# Fitting a helical minibinder to inositol monophosphatase

An isoleucine sits in a hydrophobic stretch of loop on inositol monophosphatase from Paenibacillus, with helical surfaces close by. That site was the target for an 82-residue minibinder, which was varied one or two swaps at a time. All complexes described here were modeled, so the binding outcomes drawn from them are predictions, not measurements.

Target sequence: MDQNDDYQYWVVQLGQLYYAGGLGRTSQIEDSFSYEFVSNESLAFPFILDVAATHIAESCGGTVLSRHATLREYSVLSDQNSNYIKSEKEFHAEQLHEIIKTLTTTK

Starting binder: SLAFLKRGLDELYDVVVIARIPESALDEAFEEFRKIIEKVSPDSVEKVDELLEEIRESYEDEEKLEELFKKLLEIVKEIVNQ

In silico complex, binder last:
């Protein structure tokens, strides 16, 4: 029996939504400004540090919720969140590229 | 594993360097991160503790903080690659 296969993590809830991360937010150094929220908790940002979840909750007026997972479950959640946020960033970058392409080809 | 360490380090950097949480909250954040290191690589705890104390001592020096977090990242990379 794996006696240490129960890990605590946190999510931030705002109303019926959950904080999922920034759309450039994984590095504040890059100066991205969008917070992403999702209705599906399985896509929420799975905070491993309670202090970090508290900071986000205070900044958006949300609530910190405690959760538990096995190592395998946490890895799945972490990958799902990362892939979702990466996909959202790529979509927004593609939309910007099409806008720039349109602007540079008009005239 | 890797997801814990990477997320823990990114979250620590965010609250210390970007958000500049109050010094009174540093102990709790450091203890939380230290627990991750203890579970994954107990032999690294002493080295990590030394860096966390340097971060506390350098809390008003942004250039030094960036240097210290780079050192912390190198330790995390070593743990992941073993």

In the starting model, that isoleucine, target Ile48, touched binder Phe4 and Glu11 from the first helix and Ile36 from the second. Each mutant was built from and compared with the current lead, the best design up to that point.

## The target's hydrophobic loop

In simulations of the complex, the Glu11 to Ile mutant was predicted to bind less favorably than the starting design. The glutamate had hydrogen bonded to the backbone of target Ile48 and Leu49 while resting against Phe45, Phe47 and Ala52. An isoleucine side chain cannot make those bonds, which may explain why the mutant found no reliable pose.

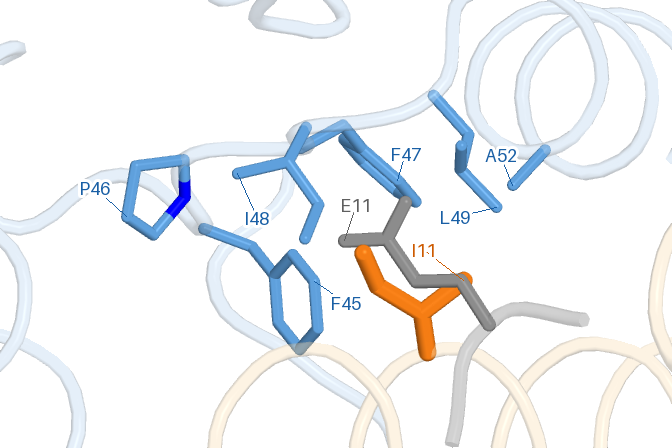
Glu11 to Ile beside target Phe45 through Leu49 and Ala52, with the old side chain gray, the new one orange and target residues blue. Each close-up shows one of several predicted models, with close polar atoms joined by dashes; only those that persist from model to model count as bonds in the text.

Judged against the current lead, Gly8 to Ile conferred much better predicted binding and was carried forward. The first-helix glycine had only grazed target Ile48 and Leu49, whereas isoleucine packed against both. Covering them may have helped, as may replacing a flexible glycine within a helix.

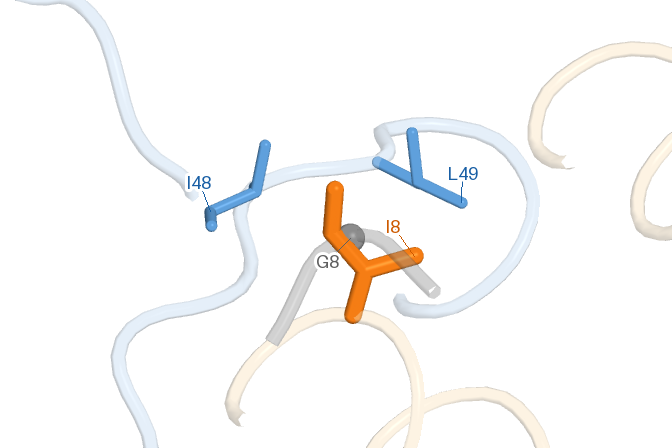
Gly8 to Ile beside target Ile48 and Leu49.

## A binder loop and the charged side chains

Arg20 to Pro was flagged for a possible large loss of predicted affinity. The arginine, in a binder loop, had no lasting target contact, and the mutant could not be placed with confidence. Contacts do not explain this result, though proline may have distorted the loop.

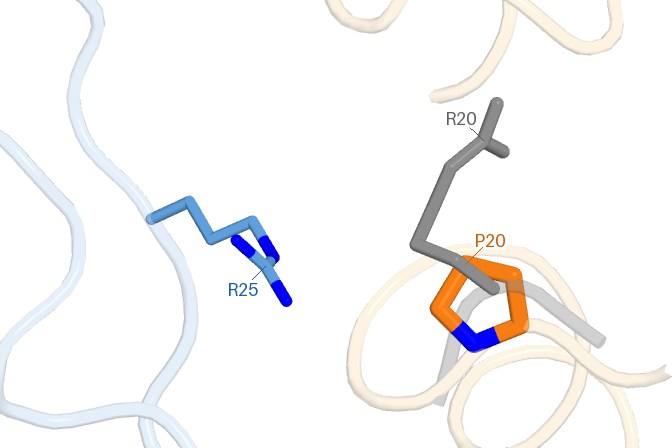
Arg20 to Pro near target Arg25, with the mutant laid onto the earlier pose.

With Glu32 to Leu in place, predicted binding fell sharply. This second-helix glutamate had leaned on target Leu49, but leucine only brushed Ile48 and Leu49. The binder shifted, and its Asp14 lost a hydrogen bond to target Tyr19. A hydrophobic neighbor apparently did not make this a hydrophobic position.

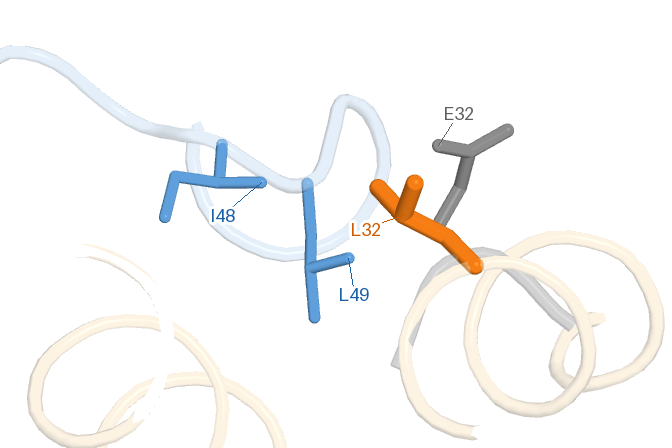
Glu32 to Leu beside target Ile48 and Leu49, with the old binder laid onto the new pose.

In simulations, the mutant pairing Arg7 to Val with Asp10 to Phe was predicted to bind far less favorably. From the first helix, Arg7 had hydrogen bonded to target Ser78, Asn81 and Ser82, while valine kept only a contact with Phe45. Binder Asp10 had also touched Phe45, but phenylalanine merely skimmed target Leu23 in a shifted pose. Losing the arginine's bonds is a plausible cause, though neither swap was tried alone.

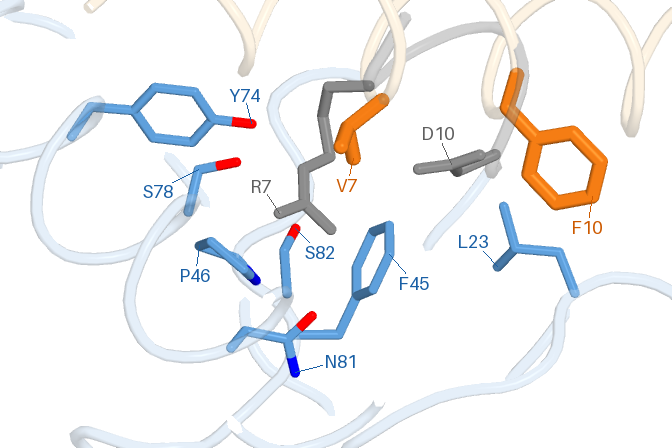
Arg7 to Val and Asp10 to Phe, with target Leu23, Phe45, Ser78, Asn81 and Ser82.

## Around target Val51 and His55

Against the current lead, Val15 to Leu with Lys39 to Arg improved predicted binding, and both were kept. In the first helix, leucine retained valine's contacts with target Ala52 and His55 and traded Ile56 for Val51. In the second, lysine had lacked a steady partner, while arginine hydrogen bonded to the backbone of target Asp6 and lay against Tyr7. The pose moved too, and either swap could have been responsible.

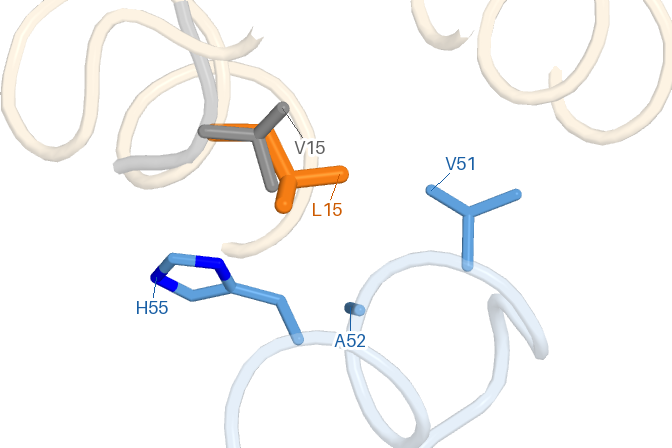
Val15 to Leu beside target Val51, Ala52 and His55, with the old binder laid onto the new pose.

Ala29 to Phe registered as a possible loss of computed affinity. The second-helix alanine had touched only target Val51, and the ring added Leu49, Ala52 and His55. However, the binder moved, its Arg7 losing packing against target Tyr74 and Ser78 and its Glu11 against Leu49. The bulk may have levered the binder out of a better position.

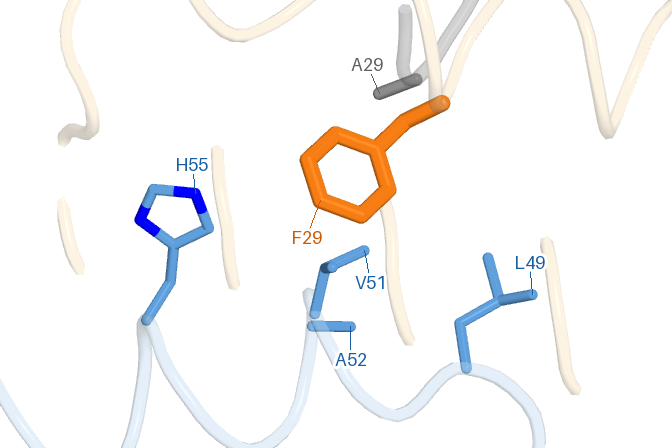
Ala29 to Phe among target Leu49, Val51, Ala52 and His55, with the old binder laid onto the new pose.

With Ala29 to Asp and Val40 to Phe in place, modeled binding fell. Aspartate kept the contact with target Val51 and added a hydrogen bond to His55, while phenylalanine, further along the second helix, lost valine's contact with target Met1. Binder Arg7 again slipped off target Tyr74. Position 29 may prefer a small residue, although the second swap clouds that reading.

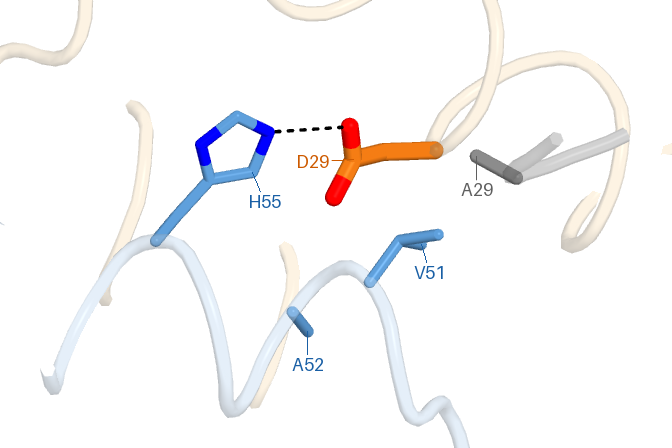
Ala29 to Asp beside target Val51, Ala52 and His55.

## The binder's N-terminus and the tyrosine patch

In simulations, the mutant carrying Phe4 to Pro and Ile8 to Ala was predicted to bind more favorably, and it became the current lead. Proline met the same target residues as the ring had: Tyr7, Ile48, Leu71 and Tyr74. Neighboring binder Ala3 now reached target Tyr74 and Ser75, perhaps because proline is compact and suits a helix's first turn. Ala8 made only glancing contact with target Ile48 and Leu49, hinting that the earlier gain at this position owed something to removing glycine.

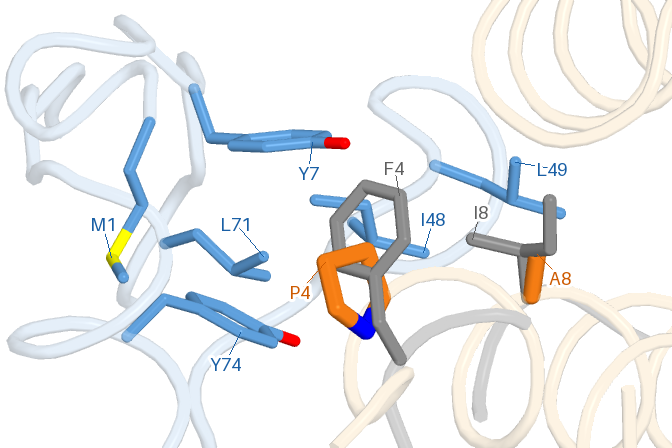
Phe4 to Pro and Ile8 to Ala, with target Tyr7, Ile48, Leu49, Leu71 and Tyr74.

Judged against that design, Ser1 to Thr made no real difference to predicted binding and was not kept. The terminal serine had just grazed target Leu71, and threonine found no consistent partner.

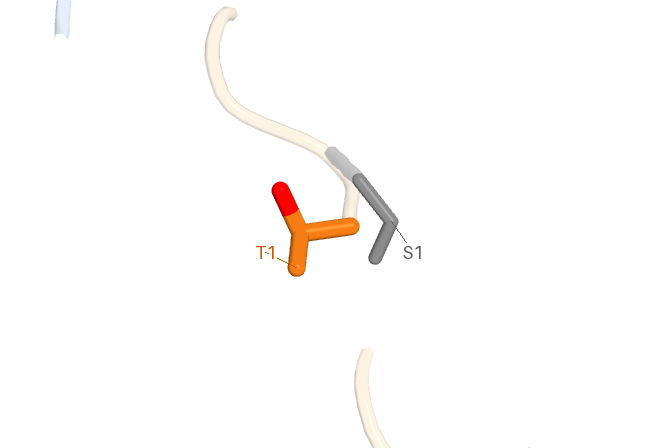
Ser1 to Thr, with no target residue close enough to draw.

Pro4 to Phe with Arg39 to Lys was flagged for a possible drop in predicted affinity. Phenylalanine covered the same four target residues as proline, but binder Ala3 lost target Tyr74 and Ser75. Lysine stayed against target Tyr7 without the bond to the Asp6 backbone. Either loss could have mattered.

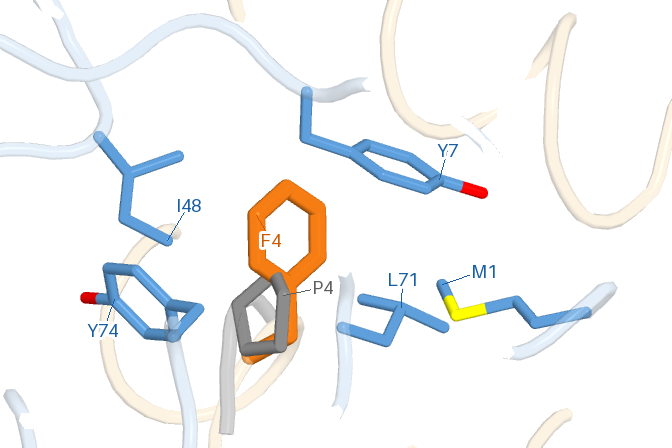
Pro4 to Phe among target Met1, Tyr7, Ile48, Leu71 and Tyr74.

## The rim of the interface

With Leu12 to Phe and Ala19 to Arg in place, predicted binding stayed about level, and the current lead stood. Both residues at position 12 made only faint contact with target Leu49. Late in the first helix, arginine exchanged alanine's packing against target His55 for a hydrogen bond to the Leu23 backbone, possibly an even trade.

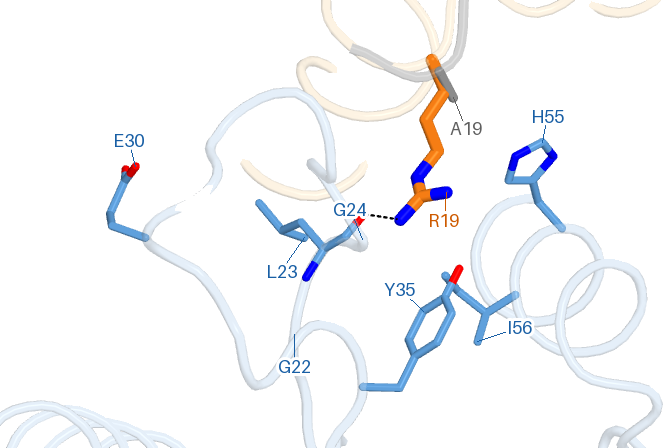
Ala19 to Arg, with nearby target residues including Leu23 and His55.

In simulations, the Ile18 to Tyr mutant was predicted to bind about as favorably as the current lead and was set aside. The first-helix isoleucine had rested on target Ser27, whereas tyrosine scarcely reached Gly24, suggesting that this loop contact contributed little.

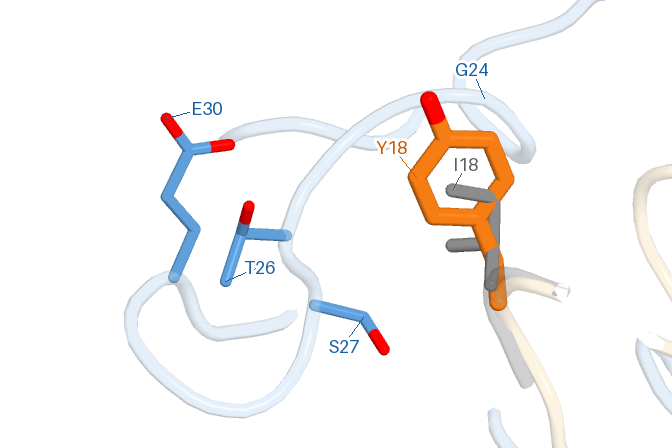
Ile18 to Tyr near target Gly24, Thr26, Ser27 and Glu30.

Compared with the current lead, Val40 to Ala with Asp43 to Glu left predicted binding essentially unchanged, and neither was adopted. Valine had only brushed target Tyr7. Alanine had no steady target contact, nor did either acid at position 43 in the third helix.

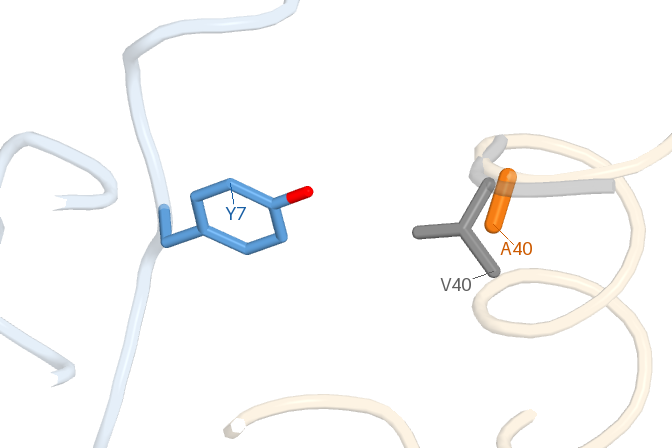
Val40 to Ala near target Tyr7.

## Facing target Tyr7 and Leu71

Pro4 to Arg with Asp14 to Met came up as a possible loss of modeled affinity. Arginine kept proline's four partners, and the first-helix methionine packed against target Leu23, Ala52 and Ile56, where aspartate had only grazed Thr26. Yet binder Ala3 lost target Ser75, and binder Arg39 lost its bond to Asp6. Those losses, or a charge in a largely hydrophobic patch, may have outweighed the added packing.

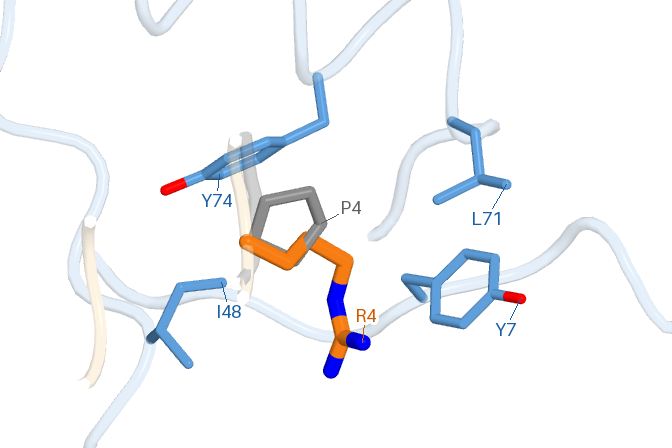
Pro4 to Arg among target Tyr7, Ile48, Leu71 and Tyr74.

With Pro4 to Glu and Glu28 to Lys in place, predicted binding fell steeply. Glu4 hydrogen bonded to target Tyr7 and still touched Ile48, but gave up Leu71 and Tyr74. In the second helix, Lys28 lay against target Val51 as glutamate had. Binder Arg7 lost target Tyr74, and binder Arg39 again lost its backbone bond. The contacts point toward position 4, without isolating it.

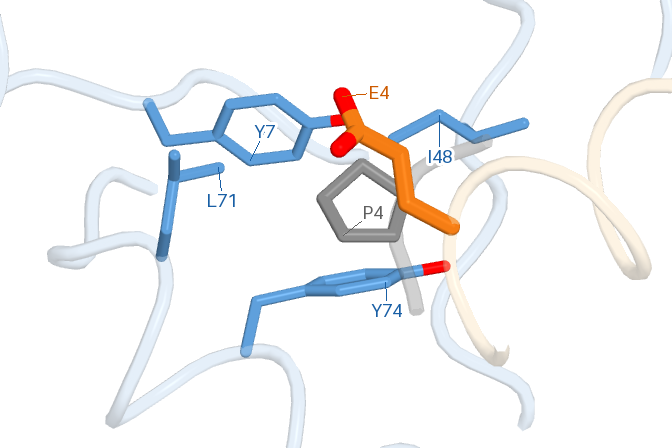
Pro4 to Glu with target Tyr7, Ile48, Leu71 and Tyr74.

## The whole interface

The best design overall: SLAPLKRALDELYDLVVIARIPESALDEAFEEFRKIIERVSPDSVEKVDELLEEIRESYEDEEKLEELFKKLLEIVKEIVNQ

It differed from the start by Phe4 to Pro, Gly8 to Ala, Val15 to Leu and Lys39 to Arg. Its interface was modeled with confidence, and its predicted binding was far better than the starting design's.

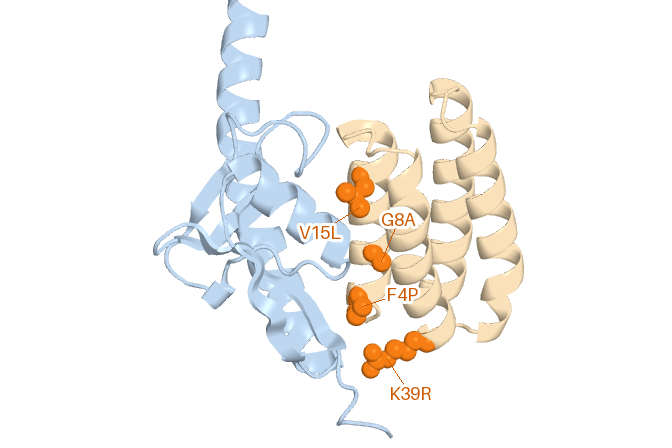
The final complex, with the target pale blue, the binder pale orange and side chains that differ from the start as orange spheres.

The predictions favor a binder whose first helix carries two polar anchors: Arg7 for target Ser78, Asn81 and Ser82, and Glu11 for the backbone of target Ile48 and Leu49. On the second helix they favor Glu32, bonded to the backbone of target Asp50 and Val51, and Arg39, reaching that of Asp6.

Around these, they favor modest nonpolar side chains: Ala3 and Pro4 at the tyrosine patch, alanine or isoleucine over glycine at position 8, Leu15 against target Val51, Ala52 and His55, and alanine at position 29. The support for Pro4, Ala8, Leu15 and Arg39 came only from paired swaps.

They disfavor hydrophobic replacements for the anchors, proline at binder position 20, bulk at 29 and probably charge at 4. Extra local contacts tended not to pay in the models when established ones were lost elsewhere.